The starting design is a helical minibinder of 67 residues, modelled with its first three helices lying against a largely helical patch of the nitrogen regulatory protein P-II from Hyphomicrobiales.

Starting binder: DDADLPPYKDFAIAEARSGKYSKAMIKGARKNPKLLERFINFMKKILGDEPELFEKFVSDIEAQIAQ

Target: MKLVVGIIKPFRLNAVHNALHSLGVPGVTVYEAKGHGHQKGHSDIYGSVEYVAEFIPKLRIEVVVPDDMAPFAVQAIMGGARTGQSGDGKIYVQSLDEFIKIRTGEIGRAAL

Predicted structure:
Amino acid sequence: MKLVVGIIKPFRLNAVHNALHSLGVPGVTVYEAKGHGHQKGHSDIYGSVEYVAEFIPKLRIEVVVPDDMAPFAVQAIMGGARTGQSGDGKIYVQSLDEFIKIRTGEIGRAAL
Amino acid sequence: DDADLPPYKDFAIAEARSGKYSKAMIKGARKNPKLLERFINFMKKILGDEPELFEKFVSDIEAQIAQ
Repeated sequence: MKLVVGIIKPFRLNAVHNALHSLGVPGVTVYEAKGHGHQKGHSDIYGSVEYVAEFIPKLRIEVVVPDDMAPFAVQAIMGGARTGQSGDGKIYVQSLDEFIKIRTGEIGRAAL
Repeated sequence: DDADLPPYKDFAIAEARSGKYSKAMIKGARKNPKLLERFINFMKKILGDEPELFEKFVSDIEAQIAQ
């Protein structure tokens, strides 16, 4: 089992979700997030430099899929989220040691 | 739904033109024919107005699976 995570621009959520759904990816979890960006030095009216970093809204998309489906989930996130502009985000894939359905106790693929 | 897929189209066109699919995707498609069928149907929807490119996609991915 793989955990596939995408950090994406919020306005691409529908495209990503629809691509994942079309591929038969079960359950999608979405988290609100903020990406840390640098503002260039900028004087305020007293000449001081604002050092508070700009936080840019992002979404964290999580899907759990069988190993054979993981590259297709990556493709769906890539295609849905890519604008070609800075801040398109990142995808990472992690192996899961256990995946358990809370309601039934089913483990692994059966827990989907 | 289909109306929410236009952002994916530019990516799908680029992938189909390249004709190269990752080793992981090819391995997954060999193990899971239903997944491959869903992917082909999805790409058909995306490339609906690009029939020659869709046929190239199918030919290329099936050839790589058959290796």

From the binder's first helix, Pro7 rests on the target's Arg12 and Ala15, while Tyr8 and Phe11 settle around the target's Gln75 and Gly79. The second helix brings Ala24 and Met25 onto the target's Pro71, and loop residue Asn32 hydrogen-bonds to the target's Asp68. Along the third helix, Leu35, Arg38, Phe39 and Phe42 cover a mostly greasy stretch that includes the target's Leu23 and Phe72.

All structures and binding effects here come from computation, and none is measured. Each mutant carries changes to the binder and is compared with its parent, the best design so far.

We begin with Asp4Pro/Glu15Lys, and predicted binding is much weaker. In the parent, Asp4 has no steady target contact and Glu15 only grazes the target's Gln75. The mutant has no reliable pose, and such sparse contacts cannot tell us whether the proline or the charge reversal is responsible.

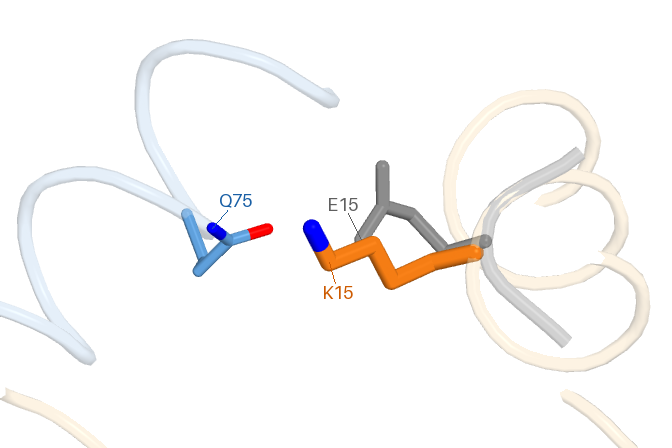
Glu15Lys beside the target's Gln75, with the old side chain gray, the new one orange and target residues blue. Throughout, dashed lines are the polar contacts of just the one model drawn; the text counts only contacts that most of the models share.

Gly28His/Arg38Gln also gives far weaker predicted binding. Gly28 sits just within reach of the target's Asp68 and Phe72, and Arg38 leans on the target's Leu23 and Gly24. A histidine ring may not fit where glycine did, but with two changes and no dependable pose, that is only an inference.

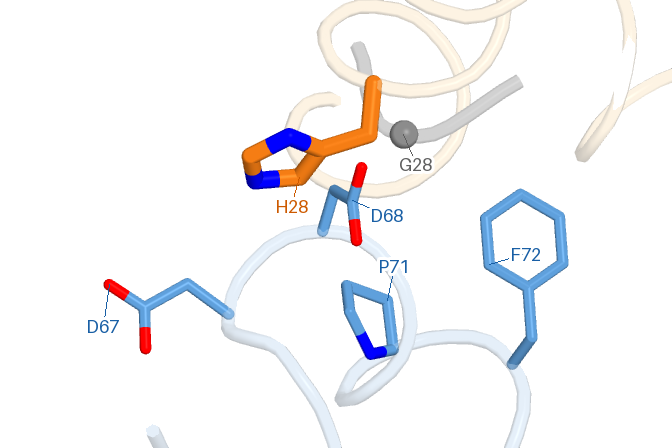
Gly28His with the target's Asp67, Asp68, Pro71 and Phe72.

With Pro6Glu/Glu52Lys, predicted binding is stronger. Neither position, in the first and fourth helices respectively, holds a steady target contact before or after. Elsewhere, binder Leu5 comes onto the target's Ala19, while Arg38 lets go of the target's Leu23. The effect may be indirect, and we cannot assign it to either change. This mutant becomes the parent.

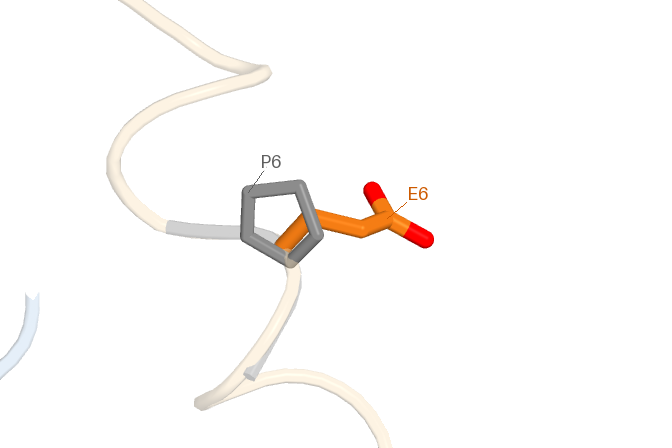
Pro6Glu, with no target residue close enough to draw.

Next is Tyr8Phe/Ala24Leu, whose predicted binding is weaker. Phenylalanine keeps the ring's packing on the target's Ala19, Gln75, Ala76 and Gly79, but without a hydroxyl it loses the hydrogen bond to the backbone of Gln75. Leu24 meets the target's Pro71 as alanine did. The missing bond is a plausible cause, though the larger residue at 24 could also contribute.

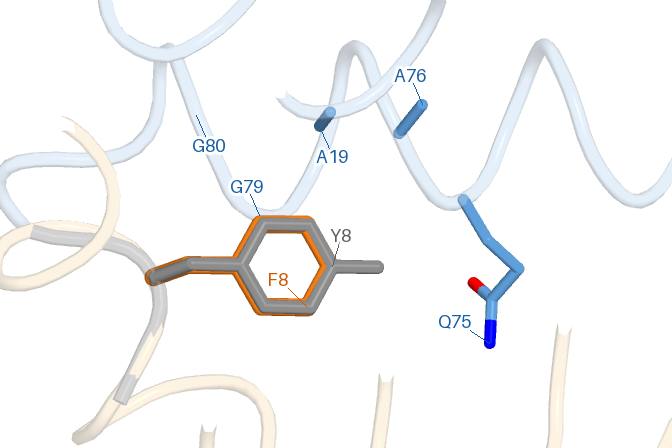
Tyr8Phe among the target's Ala19, Gln75, Ala76, Gly79 and Gly80.

Phe42Leu strengthens predicted binding. Leucine touches the same target residues as phenylalanine, Ala19, Ser22 and Leu23, and binder Arg38 regains its contact with Leu23. A smaller, branched side chain probably fits this surface more comfortably while keeping it covered. We carry Leu42 forward.

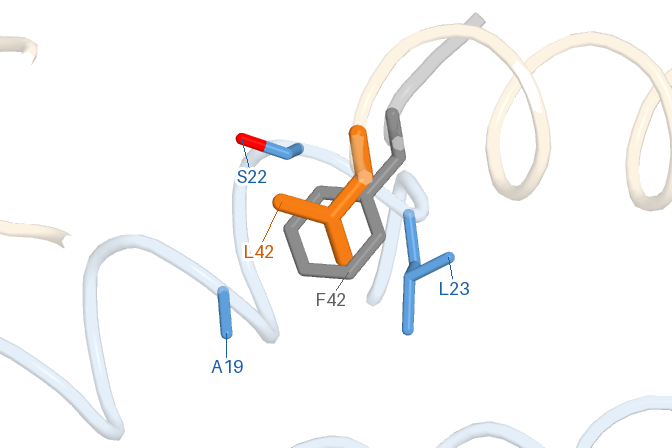
Phe42Leu against the target's Ala19, Ser22 and Leu23.

For Ala29Lys, predicted binding is much weaker. Ala29, in the second helix, just brushes the target's Phe72, and with lysine there the model finds no convincing pose. A long, charged side chain seems poorly suited to the close quarters beside that hydrophobic ring.

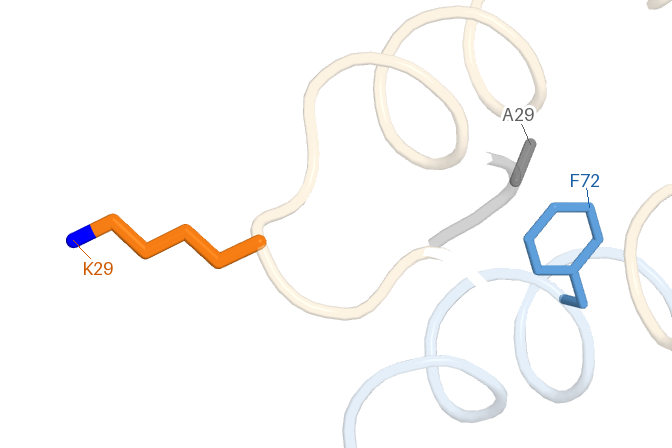
Ala29Lys laid onto the parent's pose, beside the target's Phe72.

Leu35Tyr/Leu42Gly weakens predicted binding sharply. In the parent, Leu35 lies on the target's Met69 and Phe72, and Leu42 on the target's Ala19, Ser22 and Leu23. The mutant cannot be placed reliably. Tyrosine may crowd one site, while glycine strips the side chain from the other and tends to loosen a helix. Either could be enough.

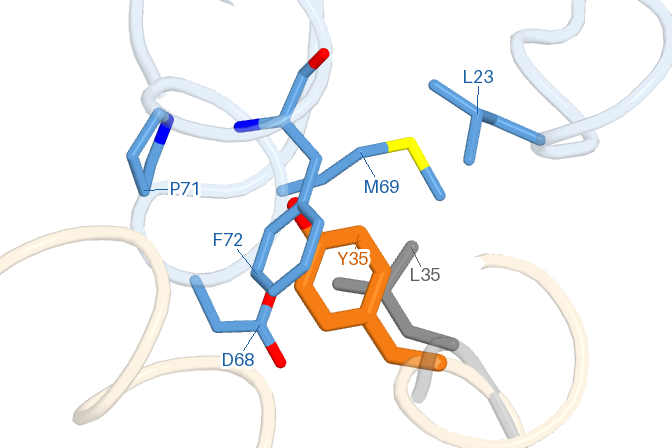
Leu35Tyr laid onto the parent's pose, with the target's Leu23, Asp68, Met69, Pro71 and Phe72.

Now Asp10Pro, and predicted binding is stronger. Neither side chain has a steady contact with the target, so contacts do not explain the gain. Proline usually disrupts helices, though here it might favor a useful local shape between binder Tyr8 and Phe11. Pro10 joins the parent.

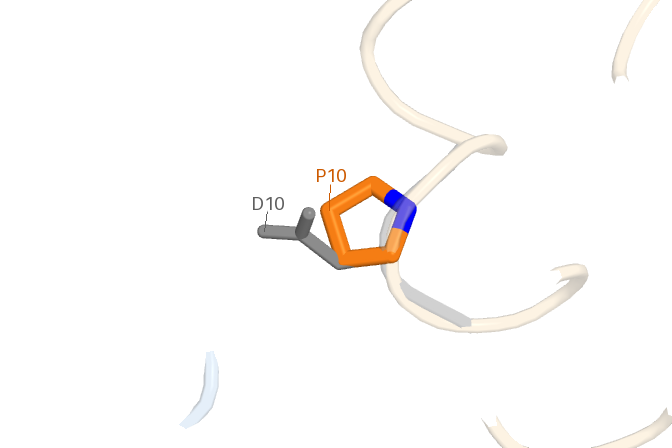
Asp10Pro, with no target residue near enough to show.

Ala14Glu leaves predicted binding about the same. The alanine has no steady partner, whereas the glutamate forms a salt bridge with the target's Arg82. Meanwhile, the hydrogen bond that the parent's Asp4 now makes to the target's Asn18 disappears. The two may offset each other, or an exposed salt bridge may simply add little. The parent keeps Ala14.

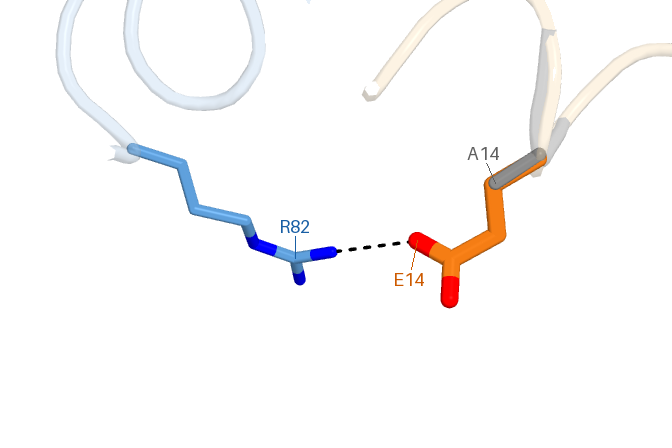
Ala14Glu and the target's Arg82.

Predicted binding for Glu15Leu is weaker. In this parent, Glu15 hydrogen-bonds to the target's Gln75, an amide that leucine only skims. Trading a polar bond for so little hydrophobic contact likely accounts for the loss.

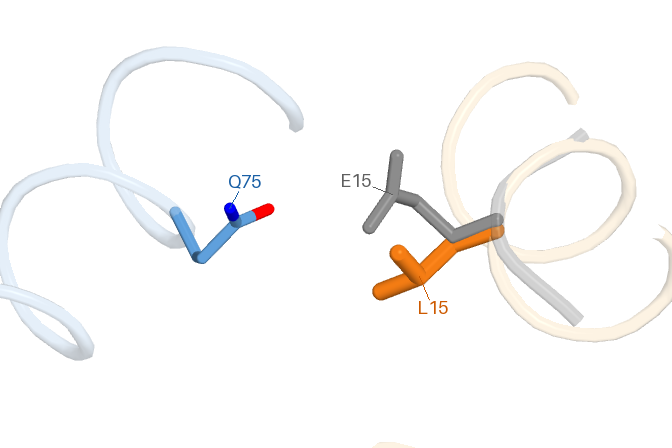
Glu15Leu next to the target's Gln75.

Lys44Glu makes no real difference to predicted binding. This third-helix position has no steady target contact with either charge, which fits its indifference to the reversal. Lys44 stays.

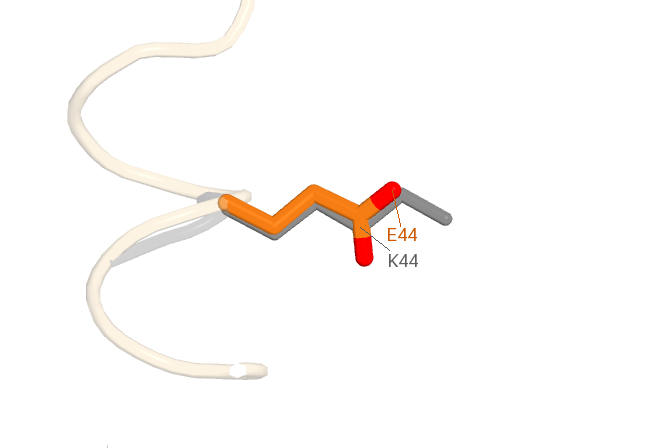
Lys44Glu, with no target residue within drawing range.

With Arg38Lys, predicted binding is essentially unchanged. Lysine still lies along the target's Leu23 but gives up arginine's contact with the target's Gly24. That contact appears dispensable, at least when the side chain remains long and positive. The parent retains arginine.

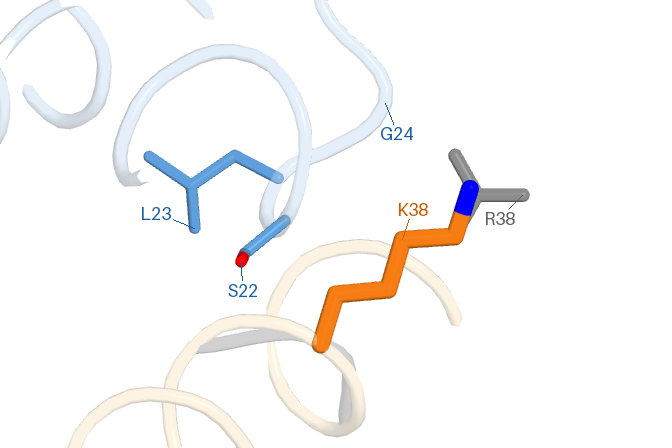
Arg38Lys by the target's Ser22, Leu23 and Gly24.

Tyr8Trp makes predicted binding far weaker. The indole keeps tyrosine's packing on the target's Ala19, Ala76 and Gly79, adds Gln75 and Gly80, and hydrogen-bonds to the backbone of Ala76 instead of Gln75. Binder Leu42, however, loses the target's Ala19. The larger ring may push the binder out of its best seating, so touching more of the target need not help.

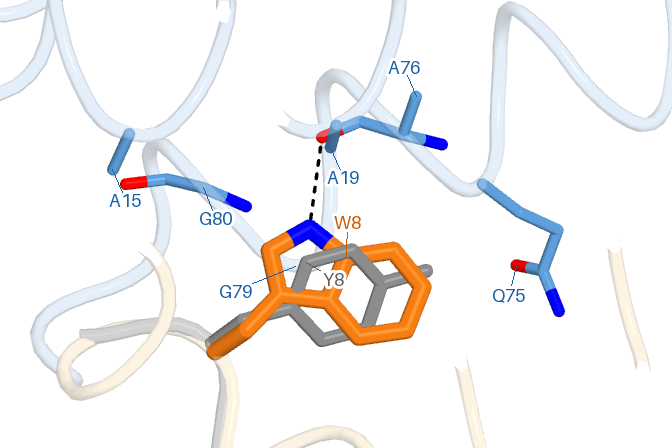
Tyr8Trp among the target's Ala15, Ala19, Gln75, Ala76, Gly79 and Gly80.

For Ala24Tyr, predicted binding again falls steeply. Alanine's methyl group rests on the target's Pro71, and the tyrosine mutant yields no trustworthy pose. The second helix probably passes too close for an aromatic ring, a reading consistent with the earlier Leu24 mutant, although that one carried another change.

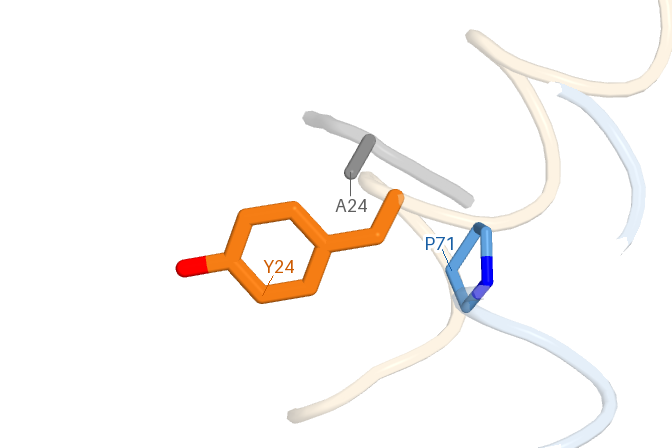
Ala24Tyr laid onto the parent's pose, at the target's Pro71.

Leu5His/Arg38Met has much weaker predicted binding. Leu5 packs against the target's Asn18 and Ala19, while histidine holds no steady contact. Met38 keeps the target's Leu23 but loses Gly24. Binder Asp4 gains a backbone hydrogen bond with the target's Asn18, and Leu42 slips off the target's Ala19. Since Lys38 loses Gly24 harmlessly, suspicion falls on the missing leucine or the missing charge at 38, and this mutant cannot separate them.

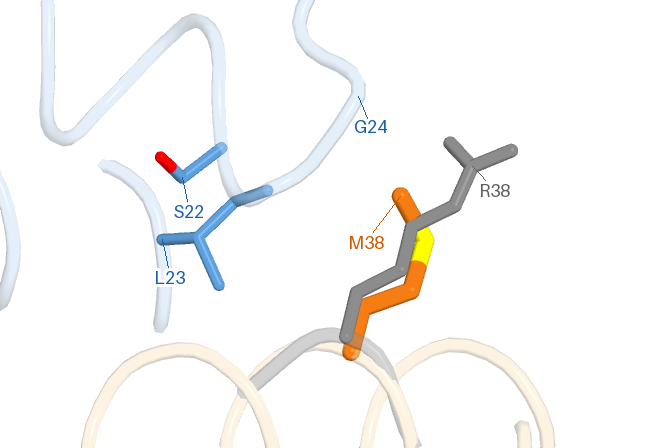
Arg38Met alongside the target's Ser22, Leu23 and Gly24.

With Asp4Trp/Arg38Gln, predicted binding is far weaker too. Tryptophan spreads over the target's Asn14, Ala15, Asn18 and Ala19, but lacks aspartate's hydrogen bond to Asn18. Gln38 retains only the target's Leu23. Binder Leu5 loses its hold on the target's Asn18 and Ala19, and Leu42 also leaves Ala19. The bulky ring may displace both leucines, though the loss of charge at 38 could matter as well.

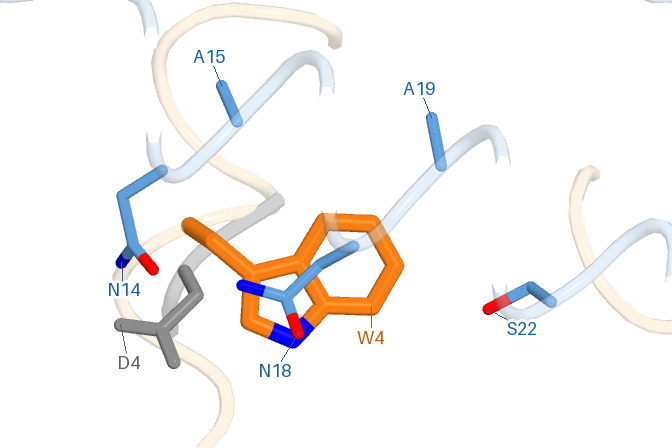
Asp4Trp over the target's Asn14, Ala15, Asn18, Ala19 and Ser22.

Pro7Glu gives weaker predicted binding. Glutamate preserves proline's packing on the target's Arg12 and Ala15 and adds a salt bridge to Arg12. The contacts alone do not explain the drop, but proline's rigid ring may shape the start of the helix in a way that an exposed charge pair cannot replace.

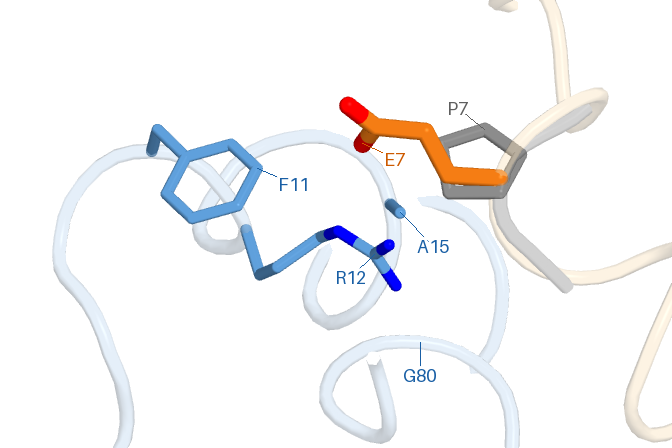
Pro7Glu with the target's Phe11, Arg12, Ala15 and Gly80.

The best design overall is therefore Pro6Glu/Asp10Pro/Phe42Leu/Glu52Lys. Its predicted binding is much stronger than that of the starting design, and its interface is modelled with confidence. Of these changes, only Leu42 steadily touches the target.

Final binder: DDADLEPYKPFAIAEARSGKYSKAMIKGARKNPKLLERFINLMKKILGDEPKLFEKFVSDIEAQIAQ

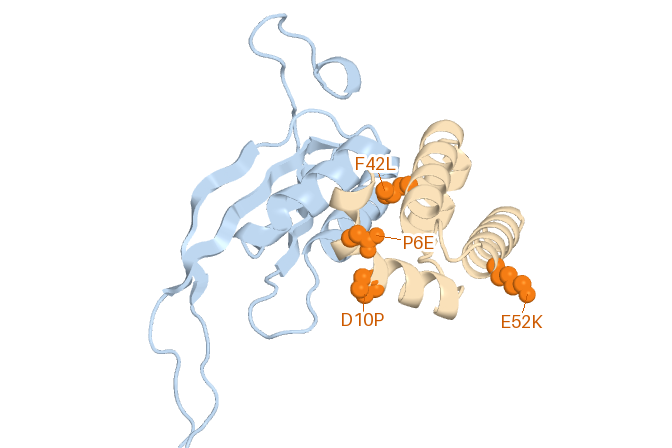
The whole final complex, with the target pale blue, the binder pale orange and side chains that differ from the start as orange spheres.

So what does this target want? The predictions favor moderately sized hydrophobic side chains around its Ala19 and Leu23: leucine at binder position 42, and probably at 5. They favor proline at 7 against the target's Arg12 and Ala15, and tyrosine at 8, where the ring packs and the hydroxyl reaches the backbone of the target's Gln75. Glutamate at 15 suits that glutamine's side chain, and the best design also pairs Asp4 with the target's Asn18. Arginine or lysine serves at 38, and proline is preferred to aspartate at 10, away from the contact surface.

Binder Phe11, Met25, Leu35 and Phe39 supply the remaining hydrophobic packing, and Asn32 bonds to the target's Asp68, though none of them is tested alone. Facing the target's Pro71 and Phe72, the predictions favor small residues at 24 and 29, and perhaps at 28. They argue against adding bulk there or at 8, and against counting on a new salt bridge to the target's Arg12 or Arg82 for a gain.